# Mutating an antibody Fv against a bacterial DNA-binding protein

The target is a bacterial DNA-binding protein: MNYPWLDEYCSQKPGAVKEFKVEWNATRYLIGGKMFALCGSDNTGRPIITLKLLPAEGDFFRSQYTDILPGYYMNKVHWNSVYLDGAVPDEVLRGLVDQSYDILLASLPKKVRQELL

The starting Fv, with heavy (HC) and light (LC) chains each numbered sequentially: VH: QVQLVQSGAEVKKPGSSVKVSCKASGYTFSTSGISWVRQAPGQGLEYLGIIFLRNGKTNYNEKFKGRVTITADKSTSTAYMELSSLRSEDTAVYYCARNGLYTRKGTGLMDVWGQGTMVTVSS VL: DVVMTQSPLSLPVTLGQPASISCRSSQSPLDEDEEPLFYWFQQRPGQSPRRLIYEISNRDSGVPDRFSGSGSGTDFTLKISRVEAEDVGVYYCMQDFMFTITFGQGTKLEIK

This is the structural model for those sequences.
């Protein structure tokens, strides 16, 4: 795993809840009950984190990094999987986590969002 | 070119174990996974489990929890499935199948299948 | 657990006519963005299964273009535009979500 900071970074987002989902054998990070990050594996067993991006941002980052692919088990218009044994720079991955978190946070009802923050 | 060749048919008594082999050729064994599926006579397909060769991790169908063990030997490019505490209901053809290599478009599971191994459990 | 229900279970078809096989997943309600991986397999008499379709609608190499897959959510369909004699066999759908993998019970296609 090339990103030892990742678990803590996701977990410390304001209002974030970390959950090991037994049925999926995977870890998810939630804001207001909505998943903003999913740590699992692809069909070959490589570790991935799957994140929601604006479609144009997803297209851009997949064009720039061979280690960023369409989301595994997720809607491929918005979701993208990043290989955690790959070479995406730390600052780039932090930015992707931030965007995913912000997208899901903004999707919450205003009252819920304010209570979590 | 990609080929999975399984061990021969077996006849077993109830309560014993069987170990079926699946030898891979024509691709890089260590970068993919092997799934195991069975088919009882006249019945449909039933998933048993998977091994990921990259890290040796396994995932098993809960129905077979505690009875199925899937292993691999990278040096011989061979995967194994062992089923213990055999019952007559375990009589089936057992298949191995390769996971497709993930690409930008994805290729998913079970793209190449072995020829099957008949296991008969009779009292 | 997930159950995959195929319909029909037996499908007699006249040569040259279309065929359609449905598969429905009992998967618990998913968040709108979650997408299970979905497959179709063909098993000809006396043979091992062969993958036809992966990721709902993508044909494997060597699969004739008369085969097509479609669907969304929990409802999926395999269509054969014009059935040929070589299409006789049993067709299985399969779902994979987070390595919970389940086959449908199969649809036997026969020429009448």
């Amino acid at each position: 795993m090339n990103y030892p900071w990742l678990d803590e970074y996701c977990s410390q987002k304001p209002g974030a809840v970390k959950e090991f989902k037994v049925e999926w054998n995977a870890t998810r990070y939630l804001i207001g009950g909505k998943m903003f990050a999913l740590c699992g594996s692809d069909n070959t067993g490589r570790p991935i984190i799957t994140l929601k991006l604006l479609p144009a941002e997803g297209d851009f980052f997949r064009s720039q990094y061979t280690d960023i692919l369409p989301g595994y088990y997720m809607n491929k218009v918005h979701w993208n999987s990043v290989y955690l044994d790959g070479a995406v720079p730390d600052e780039v991955l932090r930015g992707l986590v931030d965007q995913s978190y912000d997208i899901l946070l903004a999707s919450l009802p205003k009252k819920v969002r304010q209570e979590l923050l | 070119q990609v080929q999975l060749v399984q061990s021969g048919a077996e006849v077993k008594k109830p309560g014993s174990s069987v170990k079926v082999s699946c030898k891979a050729s024509g691709y890089t064994f260590s970068t993919s996974g092997i799934s195991w599926v069975r088919q009882a006579p006249g019945q449909g397909l039933e998933y048993l489990g998977i091994i990921f060769l990259r890290n040796g991790k396994t995932n098993y169908n809960e129905k077979f929890k505690g009875r199925v063990t899937i292993t691999a030997d990278k040096s011989t490019s061979t995967a194994y499935m062992e089923l213990s505490s055999l019952r007559s209901e375990d009589t089936a053809v057992y298949y191995c199948a390769r996971n497709g290599l993930y690409t930008r478009k994805g290729t998913g599971l079970m793209d190449v299948w072995g020829q099957g191994t008949m296991v008969t459990v009779s009292s | 657990d997930v159950v995959m229900t195929q319909s029909p279970l037996s499908l007699p078809v006249t040569l040259g006519q279309p065929a359609s096989i449905s598969c429905r997943s009992s998967q618990s309600p998913l968040d709108e963005d979650e997408e299970p991986l979905f497959y179709w397999f063909q098993q000809r008499p006396g043979q091992s299964p062969r993958r036809l379709i992966y990721e709902i609608s993508n044909r494997d190499s060597g699969v004739p273009d008369r085969f097509s897959g479609s669907g969304s959510g929990t409802d999926f369909t395999l269509k054969i535009s014009r059935v040929e004699a070589e299409d006789v066999g049993v067709y299985y759908c399969m779902q994979d979500f987070m390595f919970t993998i389940t086959f449908g019970q199969g649809t036997k296609l026969e020429i009448k």

All structures and binding outcomes here are computed, not measured.

## HC G108→E

HC G108→E does essentially nothing to predicted binding, so the starting design remains the incumbent, the best so far. The glycine backbone hydrogen-bonds to target N43, whereas glutamate only grazes it. HC N99 also loses its bond to that residue, but HC T107 gains packing there, perhaps compensating.

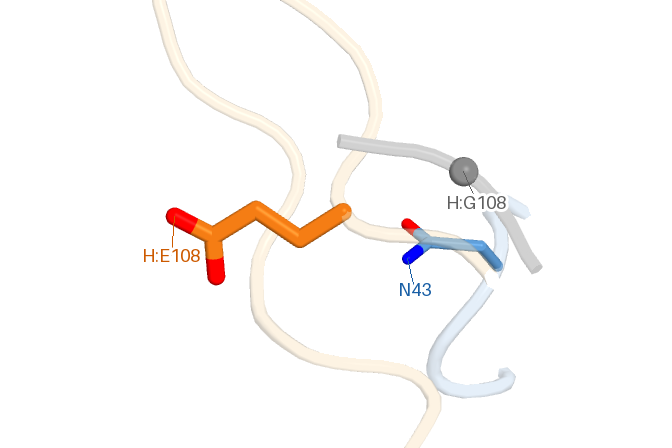
HC G108→E beside target N43, with the old side chain gray, the new one orange and target residues blue. Here and below, any dashes link polar atoms that lie close in one sampled model; the text follows the consensus of the predictions, so the two can differ.

## HC T31→H and LC F97→L

This pair makes the modelled interaction neither stronger nor weaker, and the incumbent stays. Either residue at HC 31 hardly reaches target T44. At LC 97, leucine keeps phenylalanine's contact with target Y73 but loses target W24, against which LC L30 now rests.

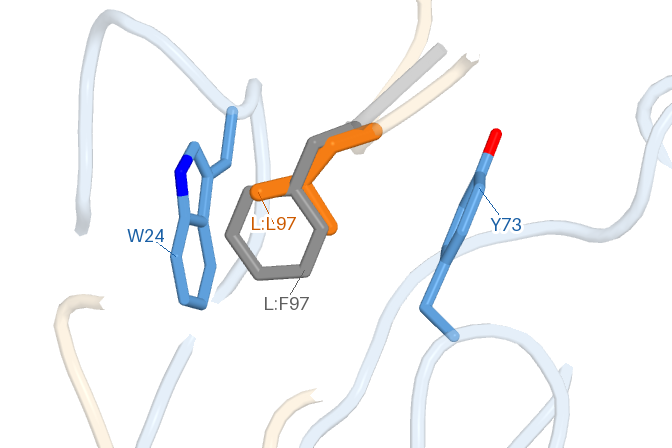
LC F97→L beside target W24 and Y73.

## HC Y102→S and LC D96→F

This mutant's predicted interaction loses much strength against the incumbent. HC Y102 lies against target D42, L69 and Y72 and hydrogen-bonds to the target P70 backbone. The much smaller serine keeps only target Y72 and adds a bond to target N43. At LC 96, phenylalanine still touches target Y73 but cannot supply aspartate's hydrogen bond. Either loss could be responsible.

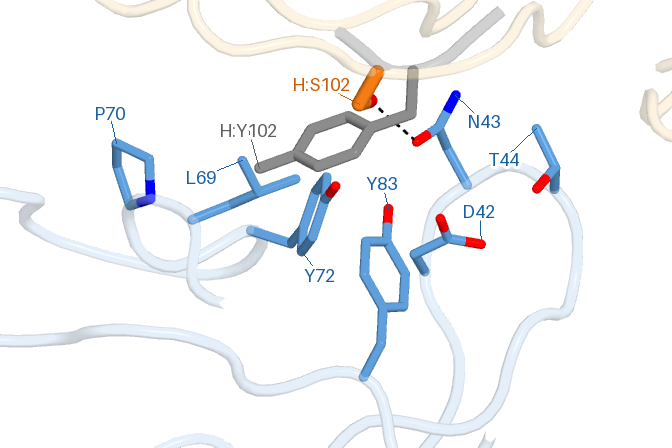
HC Y102→S among target D42, N43, L69, P70 and Y72.

## HC R104→Y and HC L109→Q

The binder bearing both mutations is expected to engage the target far less tightly than the incumbent. Arginine donates hydrogen bonds to the backbone of target R62, Y65 and I68 and touches L69, while tyrosine merely leans on target P70. Glutamine at HC 109 loses leucine's faint contact with target N43. The two effects cannot be separated.

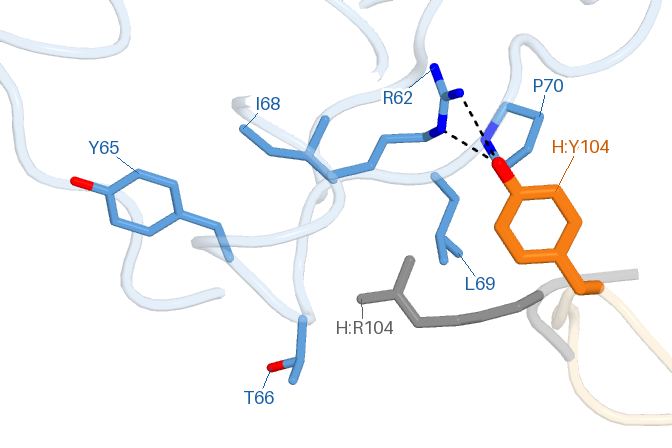
HC R104→Y near target R62, Y65, I68, L69 and P70.

## HC R104→D and LC M98→F

This mutant is predicted to enhance affinity, and both mutations pass into the new incumbent. Phenylalanine keeps methionine's packing against target W24 and Y73, reaches target L38 and adds a backbone hydrogen bond to target Y73. Aspartate at HC 104 gives up arginine's hydrogen bonds. A better-filled hydrophobic patch plausibly outweighs that loss, though the pair alone cannot prove it.

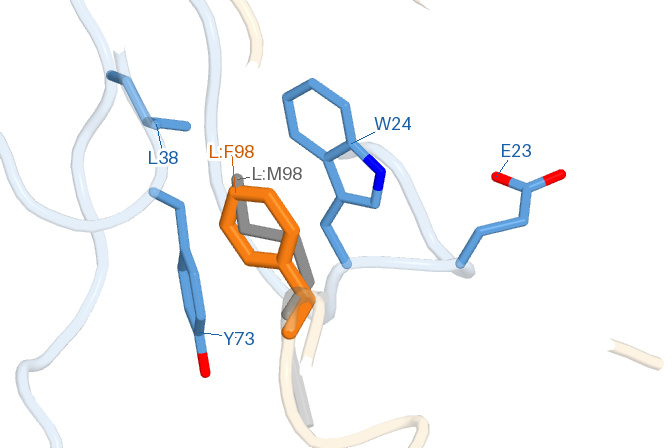
LC M98→F among target E23, W24, L38 and Y73.

## HC L101→G

HC L101→G has almost no computed effect on binding and is not kept. Leucine and glycine both just brush target N43 and T44, so removing the side chain probably sacrifices little.

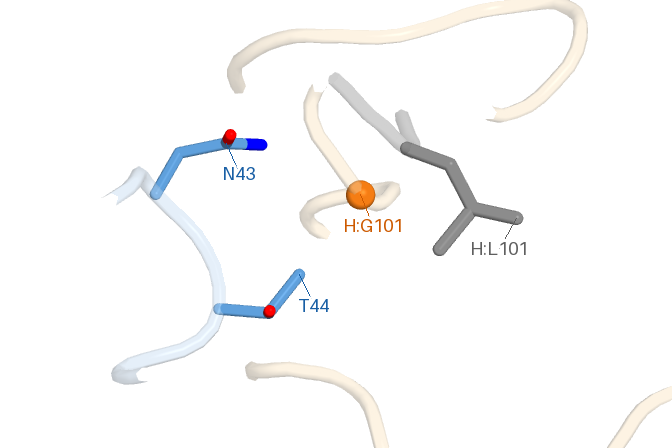
HC L101→G beside target N43 and T44.

## LC D33→S

LC D33→S leaves the predicted interaction about as strong as the incumbent's and is set aside. Serine loses the salt bridge to target K52, and LC E34 slips off target M74. The backbone bond to target N75 survives, as do the hydrogen bond and packing with target W79. The charge therefore seems dispensable.

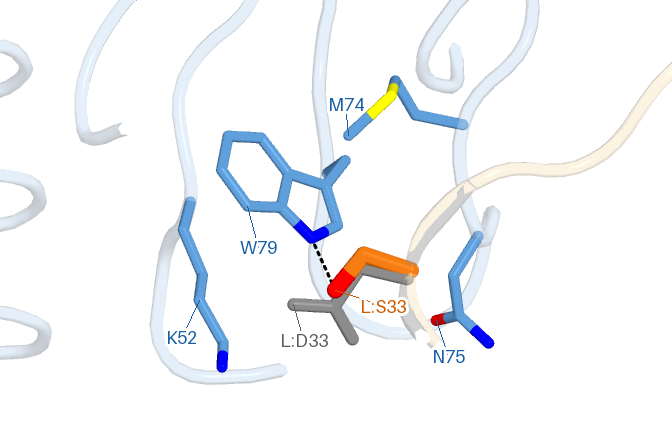
LC D33→S among target K52, M74, N75 and W79.

## LC E34→Y and LC F98→Y

The modelled interaction of this mutant falls far below the incumbent's. LC Y34 keeps glutamate's contacts, adding packing with target M35 and a hydrogen bond to target R28. However, LC Y98 loses target L38, and LC F99 loses its backbone bond to target Y73. A hydroxyl may suit the hydrophobic patch poorly, although the bulkier LC 34 could also contribute.

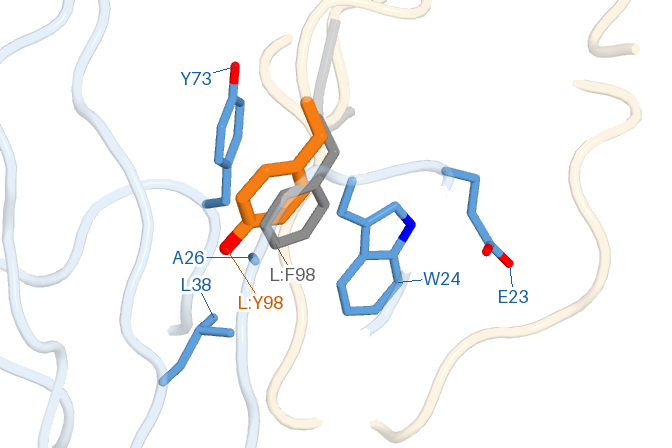
LC F98→Y among target W24, A26, L38 and Y73.

## LC F99→L and LC T100→R

With these mutations, the binder is predicted to engage the target more tightly, and it becomes the incumbent. Leucine keeps the backbone bond to target Y73 but leaves target N43, which HC L109 now packs against. Arginine just reaches target E23, whereas threonine has no stable contact. Opposite charges may help, but neither mutation is tested alone.

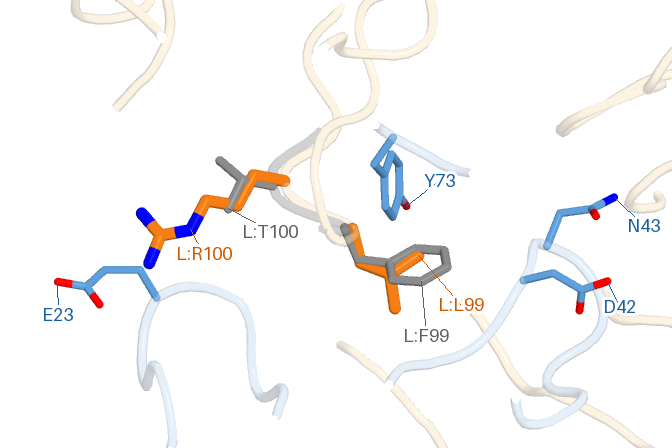
LC F99→L and LC T100→R near target E23, N43 and Y73.

## HC G100→H and LC D96→M

This mutant is computed to lower affinity sharply, so the incumbent stands. Beforehand, the HC G100 backbone hydrogen-bonds to target N43, and LC D96 to target Y73. The mutant cannot be placed reliably on the target, so its contacts offer no explanation. Crowding by histidine and loss of aspartate's hydrogen bond are only possibilities.

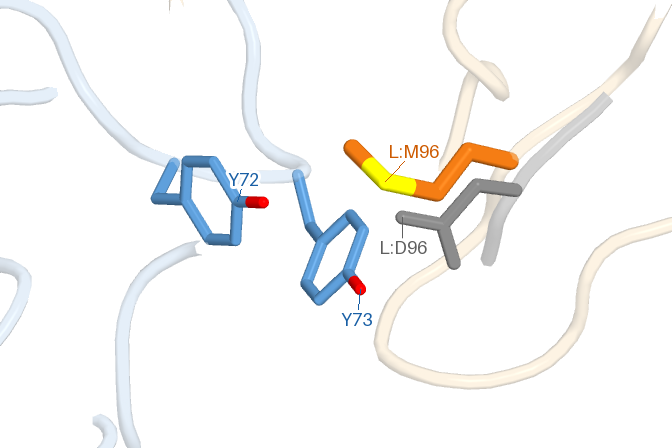
LC D96→M near target Y72 and Y73, with the mutant laid onto the incumbent's pose.

## LC F98→I

LC F98→I greatly reduces predicted binding relative to the incumbent. Isoleucine retains the contacts with target W24 and Y73 but misses L38. New contacts from LC E34, a salt bridge to target R28 and packing with M74, do not rescue it. Of methionine, tyrosine, isoleucine and phenylalanine at LC 98, only phenylalanine touches target L38, suggesting that shape matters as well as hydrophobicity.

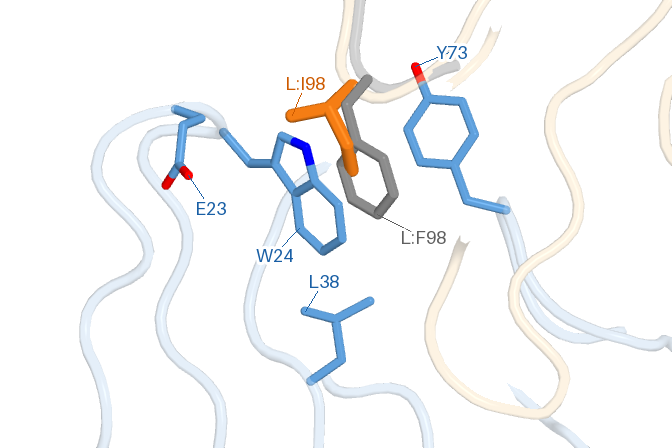
LC F98→I among target E23, W24, L38 and Y73.

## HC T103→L

HC T103→L neither strengthens nor weakens the modelled interaction and is not carried forward. Threonine has no lasting contact, while leucine settles against target L69 and Y83. Meanwhile HC L109 loses its packing with target N43, which may cancel the benefit.

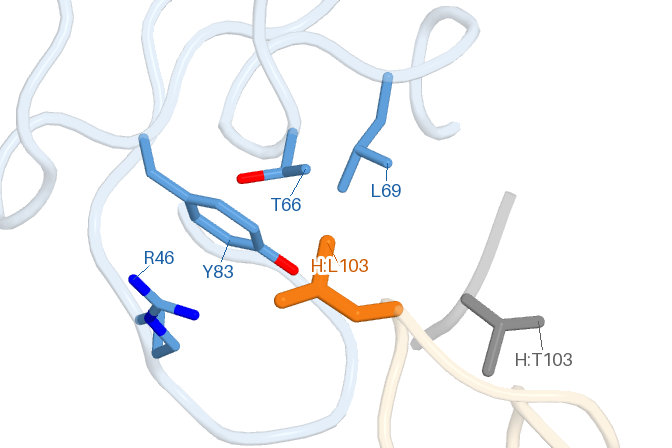
HC T103→L near target L69 and Y83.

## LC D33→I and LC F97→M

This mutant's interaction is expected to lose strength against the incumbent. Isoleucine drops the salt bridge to target K52 but keeps N75 and W79, and methionine preserves packing with target W24 and Y73. Elsewhere, HC G108 loses its bond to target N43, while HC Y102 and T107 gain contacts. Since serine sheds the same salt bridge harmlessly, the contacts do not clearly explain the decline.

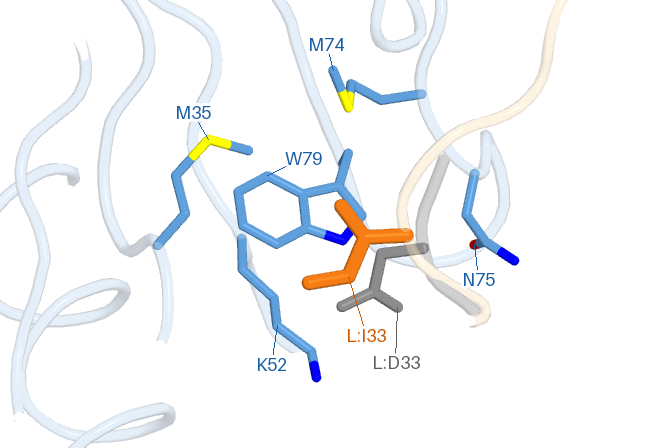
LC D33→I among target K52, N75 and W79.

## HC T107→N

The binder bearing HC T107→N is predicted to hold the target more tightly and takes over as incumbent. Threonine scarcely meets target N43, whereas asparagine, whose amide both donates and accepts hydrogen bonds, bridges target N43 and Y72. HC Y102 also gains packing with target D42 and a backbone bond to target Y83. Together these apparently outweigh the bond that HC G108 loses to target N43.

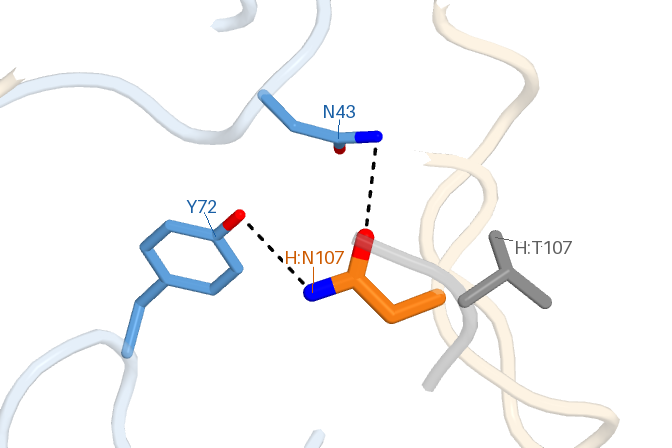
HC T107→N beside target N43 and Y72.

## LC R100→K

LC R100→K preserves computed affinity, so arginine stays. In the current incumbent, arginine lies against target E23 and hydrogen-bonds to its backbone. Lysine keeps the bond without the packing, suggesting that either long, positive donor serves.

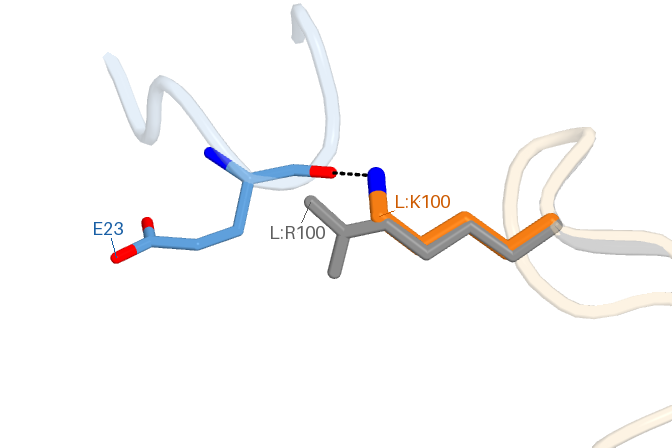
LC R100→K beside target E23.

## HC F52→M and HC D104→R

Together these mutations do little to predicted binding, and neither is kept. Methionine covers target N43, T44 and G45 as phenylalanine does. Arginine improves on aspartate's glancing contact by packing against target T66 and L69, but its earlier hydrogen bonds do not return. HC R54 and N55 gain bonds to the target backbone, while HC Y102 loses target D42.

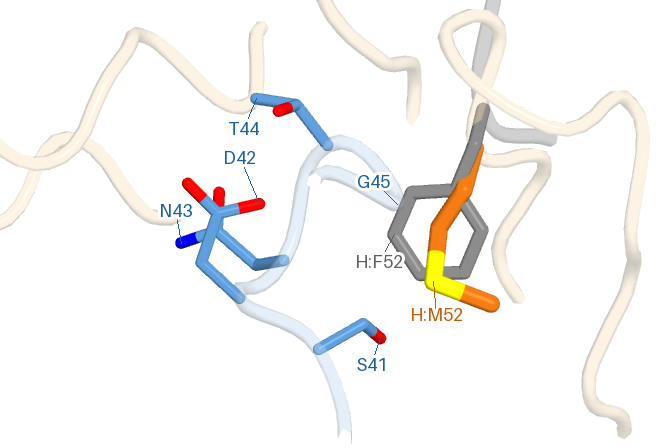
HC F52→M beside target N43, T44 and G45.

## LC E34→D

LC E34→D makes the modelled interaction no stronger or weaker, leaving the incumbent in place. Both acids rest against target W24, so glutamate's extra length appears unnecessary.

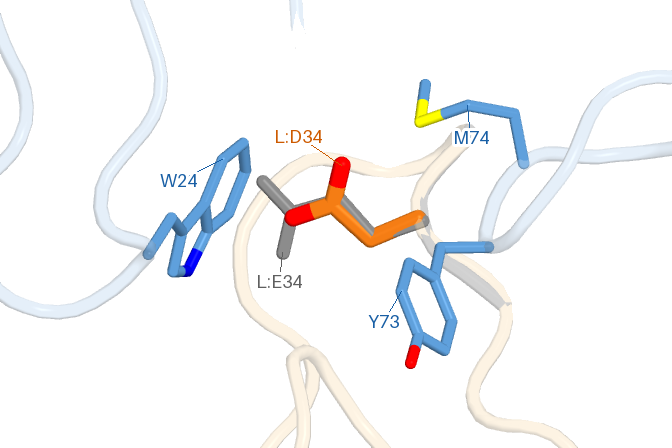
LC E34→D near target W24, Y73 and M74.

## The resulting design

The best design carries HC R104→D and T107→N with LC M98→F, F99→L and T100→R. It is predicted to bind far better than the start, and its interface is modelled with confidence.

Its sequence is: VH: QVQLVQSGAEVKKPGSSVKVSCKASGYTFSTSGISWVRQAPGQGLEYLGIIFLRNGKTNYNEKFKGRVTITADKSTSTAYMELSSLRSEDTAVYYCARNGLYTDKGNGLMDVWGQGTMVTVSS VL: DVVMTQSPLSLPVTLGQPASISCRSSQSPLDEDEEPLFYWFQQRPGQSPRRLIYEISNRDSGVPDRFSGSGSGTDFTLKISRVEAEDVGVYYCMQDFFLRITFGQGTKLEIK

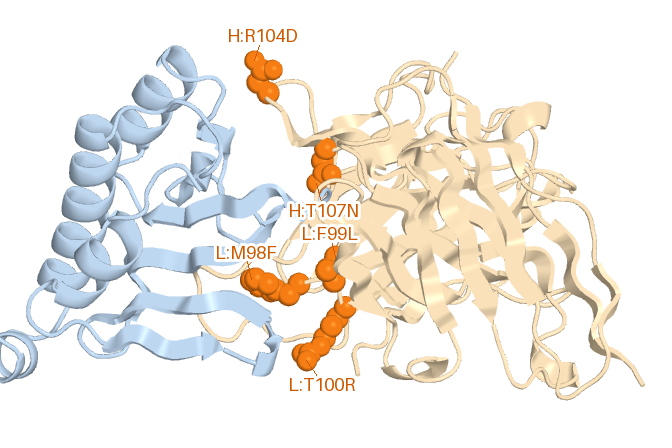
The final complex, with the target pale blue, the binder pale orange and side chains that differ from the start as orange spheres.

## What this target wants

At the hydrophobic patch of target W24, L38 and Y73, the predictions favor phenylalanine at LC 98. Avoid isoleucine there, and treat tyrosine as suspect. The neighbors are more forgiving: leucine is tolerated at LC 97 and 99 in the pairs tested, either acid works at LC 34, and arginine or lysine at LC 100 reaches target E23.

Around target N43 and Y72, the predictions favor hydrogen bonding, particularly from asparagine at HC 107. They also support keeping glycine at HC 100, the broad tyrosine ring at HC 102 and the aspartate at LC 96 that bonds to target Y73, although the evidence for these three comes only from double mutants.

At LC 33, facing target N75 and W79, a small polar residue suffices, charged or not. Avoid the pairing of LC I33 with LC M97, and that of HC Y104 with HC Q109. Extra contacts alone are a poor guide: added hydrophobic packing at HC 103 brings no predicted gain, while a change of shape at LC 98 matters greatly.